The surface this binder covers, on a LysM domain-containing protein, is made mostly of loops, with some help from helices. It offers tryptophans, tyrosines, aliphatic side chains, several acidic groups and exposed backbone.

Target sequence: MGNYIVADGDNLWSISGQGSVYGNPYQWPLIFKNNSSKIKDADLIYPGQTFDIPKASDAEIAAAVEHAKTRGAWVIGEVEASDLNYLAQ

Starting minibinder, 89 residues: LSPEMQHSLTTKIKALMKELGISPEEYLKAPPLSPEEVKRGINILLESAKKEKSPYYKDFEKVAEKILKNPEKFTTIKEINRFFVENLQ

Modelled complex:
């Protein structure tokens, strides 16, 4: 299980899209869920934070991608109800 | 608003935060901005989009022009973020 150190300008989408991570930005909810104790708002992460990058089953990947596609519009700092629902799964 | 455009917007709002010296923790406290800070932040947002050759540059520019006409109407970064969300597409 690898660790990722957040850099300036990162968001979970860009992290997930890196080839060394998942190569697919739509898988960002996997990082969010696995690190939910450190991430209170999926859109507000801090340079220098360390996230664990989970390996996931096909079912977990499908759920993450569905969440990323259906989440809707957002404003940084506002907790989304759809995010809370995703975490509870 | 597509997930790609929304995540691009998030990145640009974070560039604006960095230009104004506002950390993620400070952002949550909604510190008030002067009209000059609003203008400086908006110009950095557009410069970042241009530097990245963003396919959304023209969309961001149209909304930015509306903010720049009345910068005193925008007192927090969250208000700026919400205005972009409401006026894109």
């Amino acid at each position: 299980m690898g660790n990722y150190i957040v850099a300036d300008g990162d968001n979970l989408w860009s992290i997930s899209g890196q080839g060394s991570v998942y190569g697919n930005p739509y898988q960002w909810p996997l990082i969010f869920k696995n690190n939910s104790s450190k991430i209170k708002d999926a859109d507000l992460i801090y340079p220098g934070q360390t996230f664990d990058i989970p390996k996931a089953s096909d079912a977990e990947i499908a759920a993450a991608v569905e969440h990323a596609k259906t989440r809707g519009a957002w404003v940084i700092g506002e907790v989304e109800a759809s995010d809370l629902n995703y975490l509870a799964q | 608003l597509s997930p790609e455009m929304q995540h691009s917007l998030t990145t640009k709002i974070k560039a604006l935060m960095k230009e104004l010296g506002i950390s993620p923790e400070e952002y949550l406290k909604a510190p008030p901005l002067s009209p000059e800070e609003v203008k400086r932040g908006i110009n950095i947002l557009l410069e970042s989009a241009k530097k990245e050759k963003s396919p959304y540059y023209k969309d961001f520019e149209k909304v930015a022009e509306k903010i720049l006409k009345n910068p005193e109407k925008f007192t927090t970064i969250k208000e700026i973020n919400r205005f972009f969300v409401e006026n894109l597409q």

All structures and binding outcomes here are computed, and only experiments could confirm them. Each mutant is built on the best design so far, called the parent sequence. Target residues are labelled as such; all others are the binder's.

Versus the parent sequence, K78→W + N81→Y is predicted to bind worse. Both original helix 5 residues lie against target V75, and N81 hydrogen-bonds to the target I76 backbone. Two bulky rings may fit poorly here, but the mutant cannot be placed reliably.

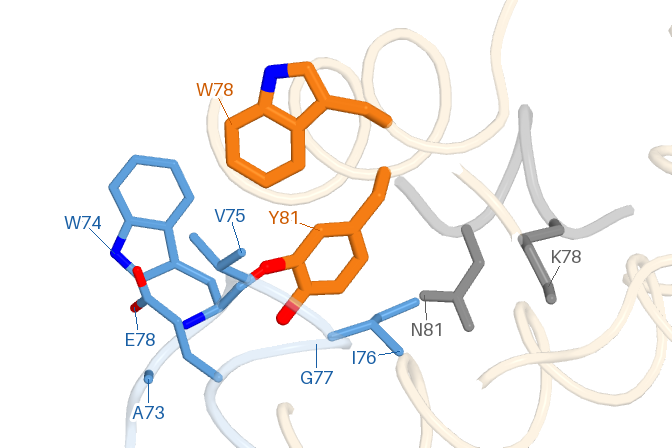
K78→W + N81→Y near target V75 and I76, with old side chains gray, new ones orange and target residues blue. Each close-up shows one of several predicted models, with close polar atoms joined by dashes; only those that persist from model to model count as bonds in the text.

The modelled interaction of T10→R + Y27→P loses strength. T10 in helix 1 hydrogen-bonds to target W74, Y27 in helix 2 to the target I76 backbone, and both touch that isoleucine. The new pose is uncertain; arginine may crowd the site, and proline may distort its helix.

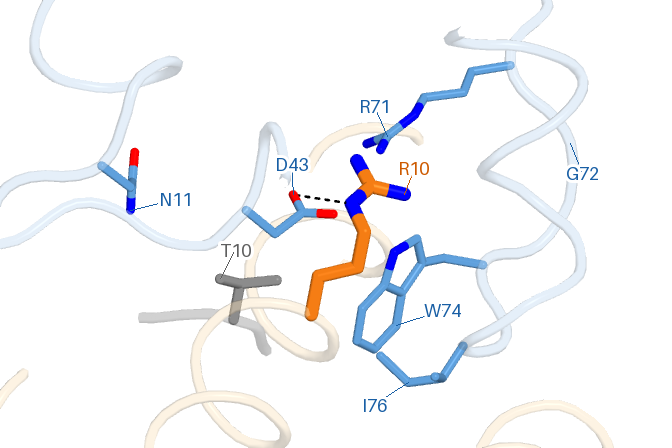
T10→R near target D43, W74 and I76.

With E25→A + R82→H, the binder is expected to hold about as tightly as the parent sequence, which is kept. Alanine only grazes target Y46, where glutamate packed. Histidine still meets target V75 and trades a salt bridge to target E78 for packing and a hydrogen bond, perhaps a fair exchange.

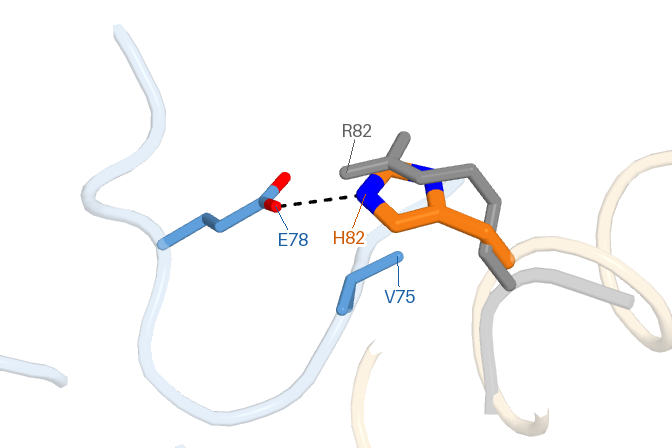
R82→H beside target V75 and E78.

When modelled, I13→M + Y27→I appears to impair binding. Both original residues rest against target I76, and isoleucine cannot replace tyrosine's hydrogen bond to its backbone. That is a plausible cost, though the new contacts are unresolved.

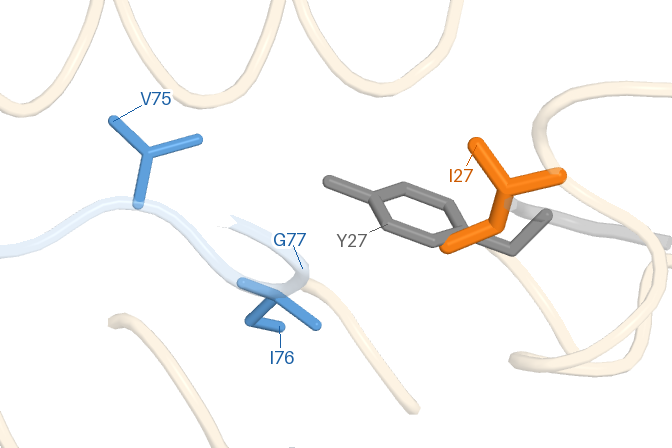
Y27→I laid onto the earlier design's pose, by target V75, I76 and G77.

Versus the parent sequence, H7→E + Y27→I is predicted to bind worse, with no dependable pose. H7 sits among target W13, W28 and W74, probably poor surroundings for a carboxylate, and the Y27 hydroxyl is again missing.

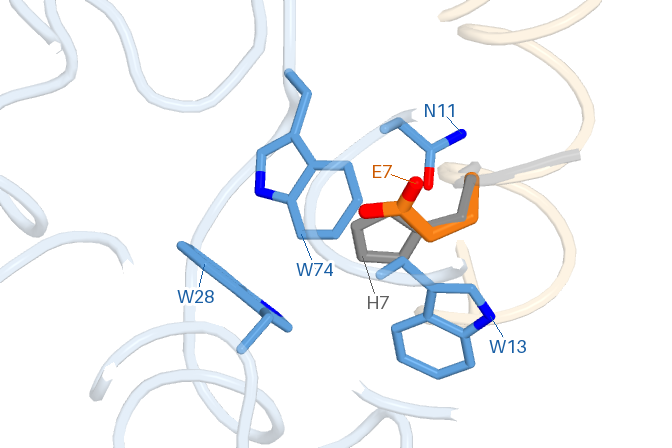
H7→E among target W13, W28 and W74.

The computed interaction of E4→K + L28→F weakens. E4 touches target W13 and hydrogen-bonds to target Y26, while L28 meets target L44. Either charge reversal or added bulk could be responsible; the mutant's placement is too uncertain to say.

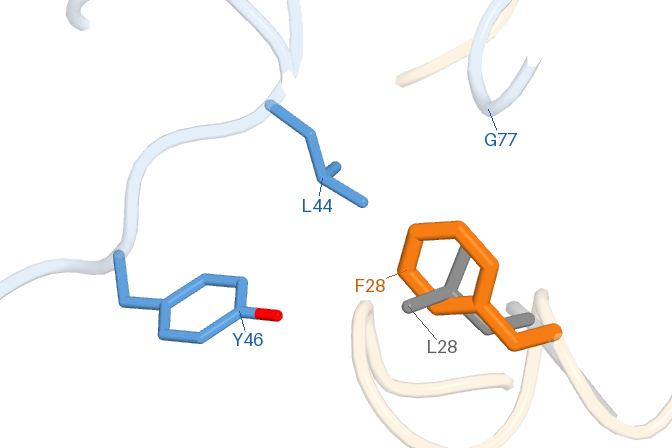
L28→F near target L44 and Y46.

P24→W + Y27→I gives a binder expected to be looser than the parent sequence. Compact P24 lies against target Y46, where tryptophan may not fit. However, no clear pose emerges, and losing Y27 could suffice.

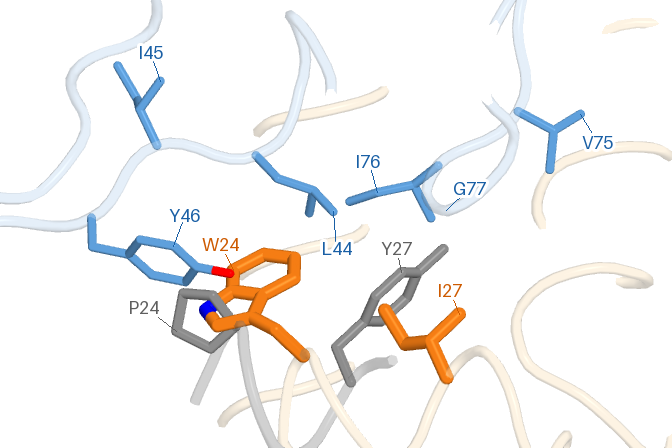
P24→W + Y27→I near target Y46 and I76.

When modelled, Q6→Y + H7→W appears to enhance binding, and this mutant becomes the parent sequence. Y6 keeps glutamine's packing and backbone hydrogen bond with target W74, adding contact with target A73 and a hydrogen bond to target D43. W7 stays against target W13 and W28, exchanging target W74 for target N11. The larger rings may bury more surface, outweighing the loss of T10's hydrogen bond.

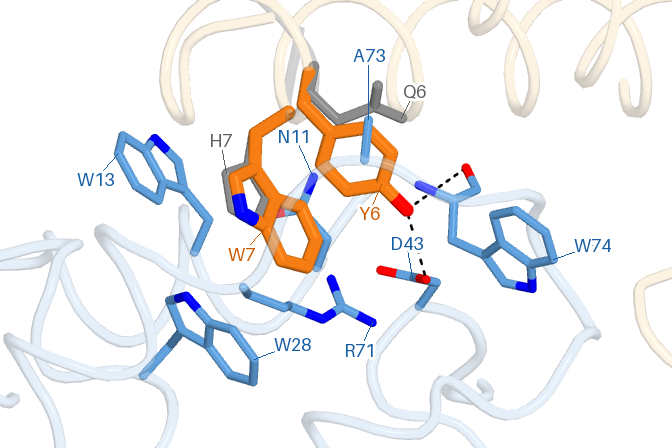
Q6→Y + H7→W among target W13, W28, D43 and W74.

Versus this new parent sequence, Y6→A is predicted to bind about equally well, and is not kept. Alanine retains only the packing against target W74. Tyrosine's extra contacts therefore seem dispensable, which points indirectly to W7 in the previous gain.

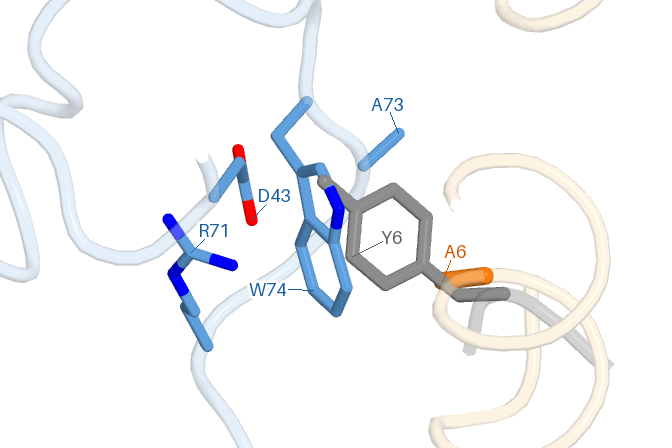
Y6→A near target D43, A73 and W74.

The modelled interaction of W7→E + P24→L loses a great deal of strength. No trustworthy pose remains, but replacing a broad ring with a charge beside target W13 and W28 is probably costly. Changing the proline against target Y46 may contribute.

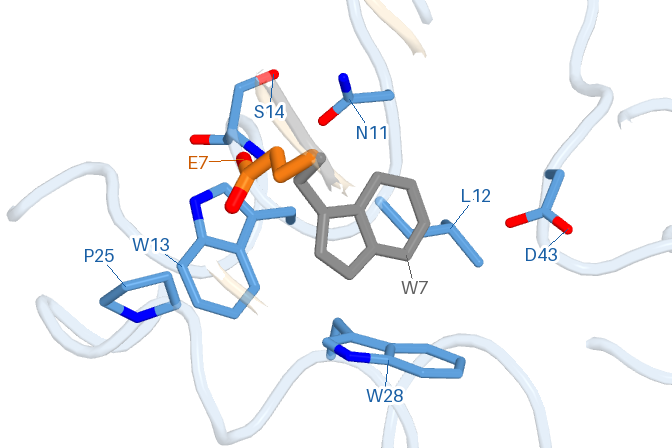
W7→E laid onto the earlier design's pose, by target N11, W13 and W28.

With E25→K + Y27→I, the expected result is a looser binder. Lysine reaches target Y46, which glutamate only brushes in this parent sequence. I27 still touches target I76 but loses the backbone hydrogen bond. Every mutant lacking Y27 has fared worse, suggesting that this bond matters, although each carries a second mutation.

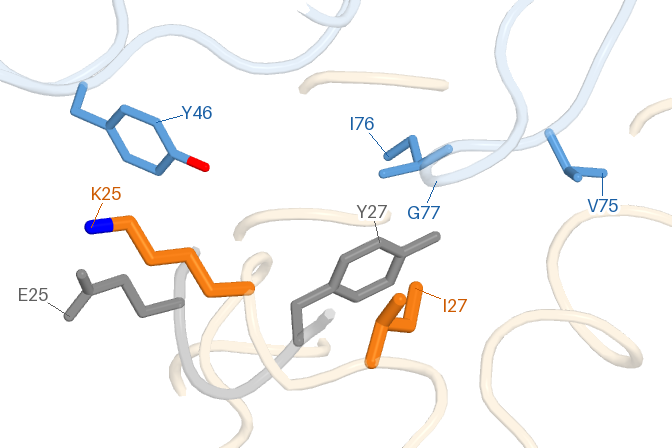
E25→K + Y27→I beside target Y46 and I76.

In the model, P3→I + I13→V appears to impair binding. Position 3 still meets target W13 and Y26, and position 13 still meets target I76. Elsewhere, E4 loses its hydrogen bond to target Y26 and K18 its salt bridge to target D8, so helix 1 may have shifted.

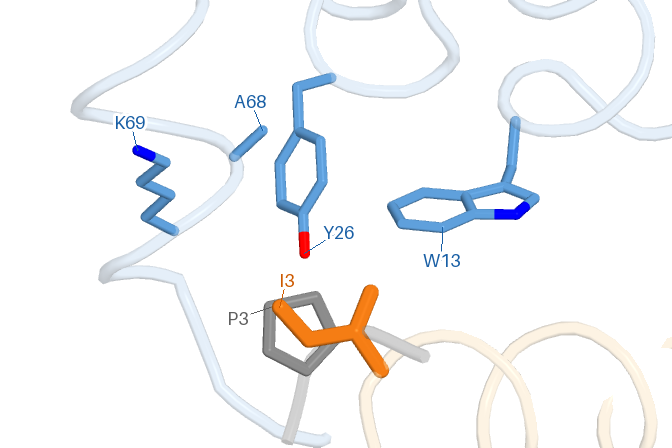
P3→I near target W13 and Y26.

Versus the parent sequence, Y6→N is predicted to bind better, and it is carried forward. Asparagine gives up target D43 and A73 but keeps the packing and backbone hydrogen bond with target W74. That tryptophan also regains contact with W7 and a hydrogen bond from T10, while P3 leaves target W13 and Y26. A small polar residue may let its neighbours settle while supplying a bond that alanine cannot.

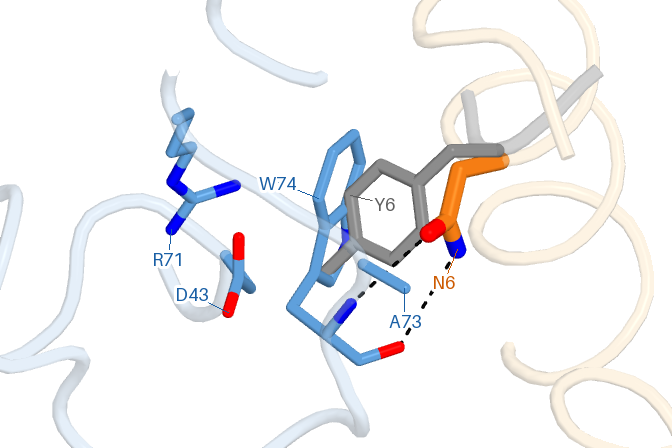
Y6→N near target D43, A73 and W74.

The computed interaction of E4→D loses strength. Both acids touch target W13, and the contacts offer no clear explanation. Since the charge is unchanged, glutamate's extra reach may matter.

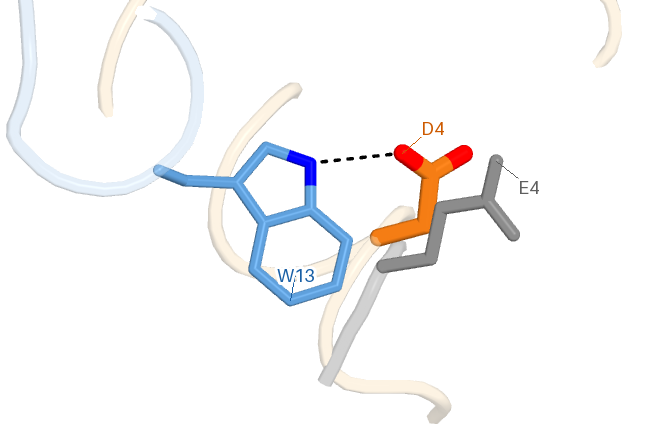
E4→D beside target W13.

K14→Y + E25→R gives a binder expected to be tighter, and both mutations join the parent sequence. Y14 keeps lysine's hydrogen bond to the target D43 backbone, adds another to the target I45 backbone, and rests on target I76, as M17 now does. R25 lies against target Y46, where glutamate had no steady contact, and E4 regains its bond to target Y26. Either better burial of the isoleucine or arginine's pairing with an aromatic ring could explain the gain.

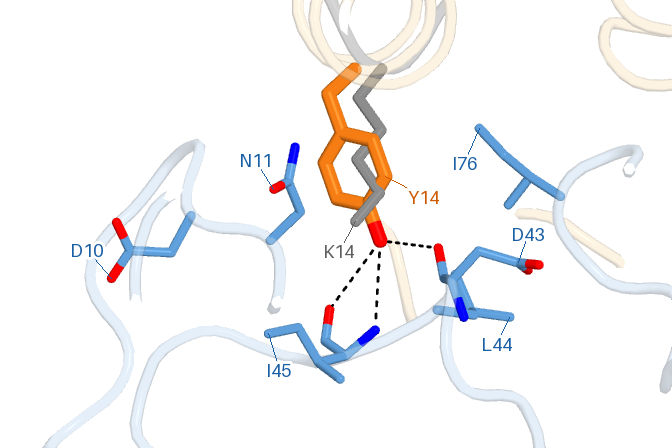
K14→Y near target D43, I45 and I76.

When modelled, T10→D + T11→D appears to impair binding severely. Like the threonines, D10 hydrogen-bonds to target W74 and D11 to target N11, but D10 sits near the like charge of target D43. Y14 loses its bond to target I45, and M17 leaves target I76. Repulsion and the cost of stripping water from two carboxylates are possible causes.

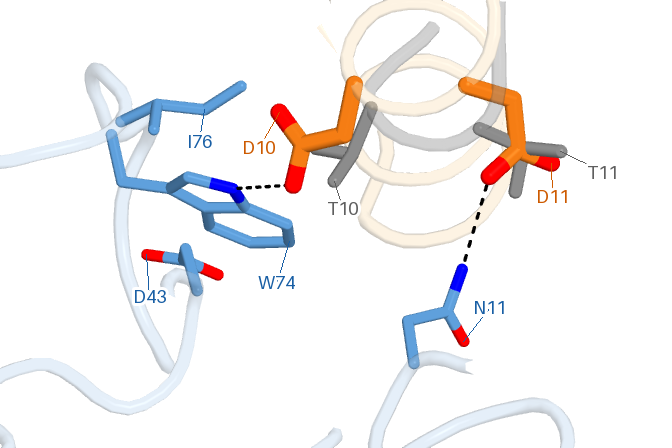
T10→D + T11→D near target N11, D43 and W74.

Versus the parent sequence, P3→E + N6→R is predicted to bind far worse. Position 3 moves from target K69 into the target's aromatic cluster, hydrogen-bonding to target W28. R6 bonds to the backbone of target R71 instead of target W74, and E4 and T10 lose their hydrogen bonds. The new contacts probably cannot repay a partly buried charge and a disrupted network.

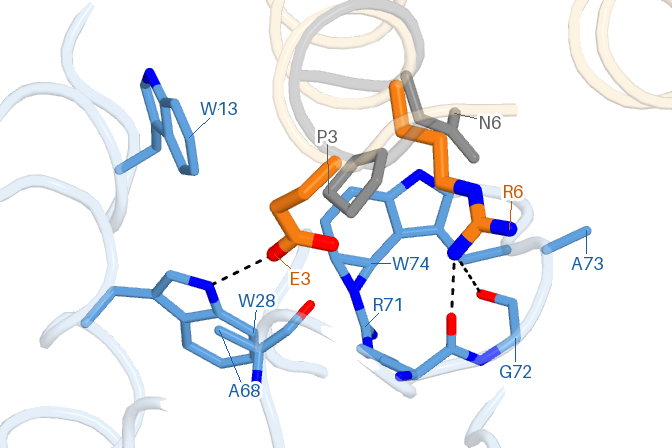
P3→E + N6→R among target W13, W28, R71 and W74.

The modelled interaction of T10→D + K53→G roughly keeps the strength of the parent sequence, which stays. D10 preserves threonine's contacts with target W74 and I76 despite approaching target D43. Position 53, in a loop, makes no lasting target contact before or after.

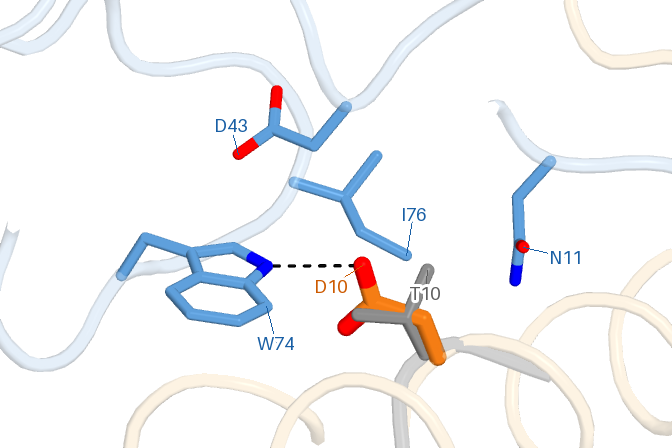
T10→D near target D43, W74 and I76.

T10→D alone gives a binder expected to be about as tight as the parent sequence, and is not adopted. Aspartate again bonds to target W74 near target D43, while Y14 loses its backbone hydrogen bonds, so those may not be essential. K53→G thus looks neutral, and the earlier severe loss probably reflects T11→D, alone or combined with the neighbouring acid.

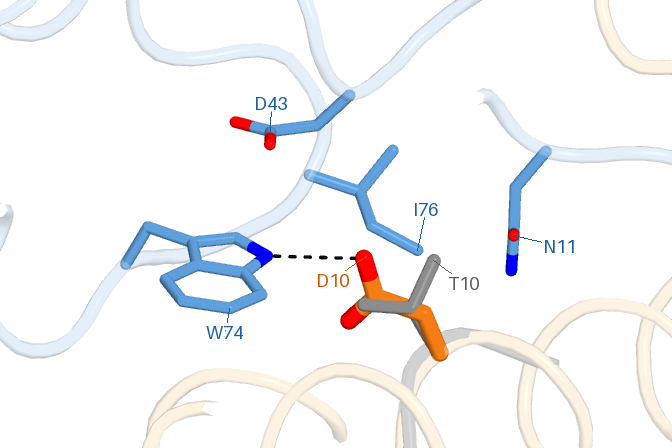
T10→D among target N11, D43, W74 and I76.

The best design carries Q6→N + H7→W + K14→Y + E25→R and is predicted to bind far better than the start, with a confidently modelled interface.

Its sequence: LSPEMNWSLTTKIYALMKELGISPREYLKAPPLSPEEVKRGINILLESAKKEKSPYYKDFEKVAEKILKNPEKFTTIKEINRFFVENLQ

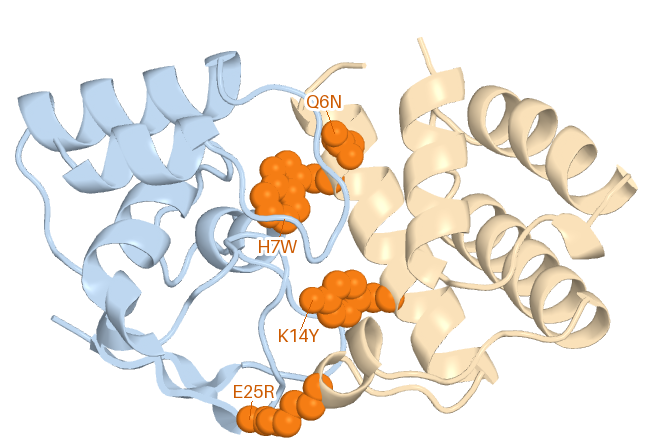
The whole final complex, with the target pale blue, the binder pale orange and side chains that differ from the start as orange spheres.

The predictions favor a binder that covers the target's tryptophans and surrounds target I76. On helix 1, that means a large aromatic at position 7 against target W13, W28 and W74, a small hydrogen-bonding amide at 6, and glutamate rather than aspartate at 4. Around target I76, they favor nonpolar packing from I13, Y14 and M17, with Y27 and N81 bonding to its backbone. P24 and R25 cover target Y46, while helix 5 lies along target V75 and E78. Many of these preferences rest on paired mutations, so individual contributions remain uncertain.

The predictions argue against replacing Y27, putting an acid at 7 or at both 10 and 11, pairing glutamate at 3 with arginine at 6, and placing bulky rings at both 78 and 81. They seem to reward side chains that fit alongside their neighbours more than those that simply add contacts.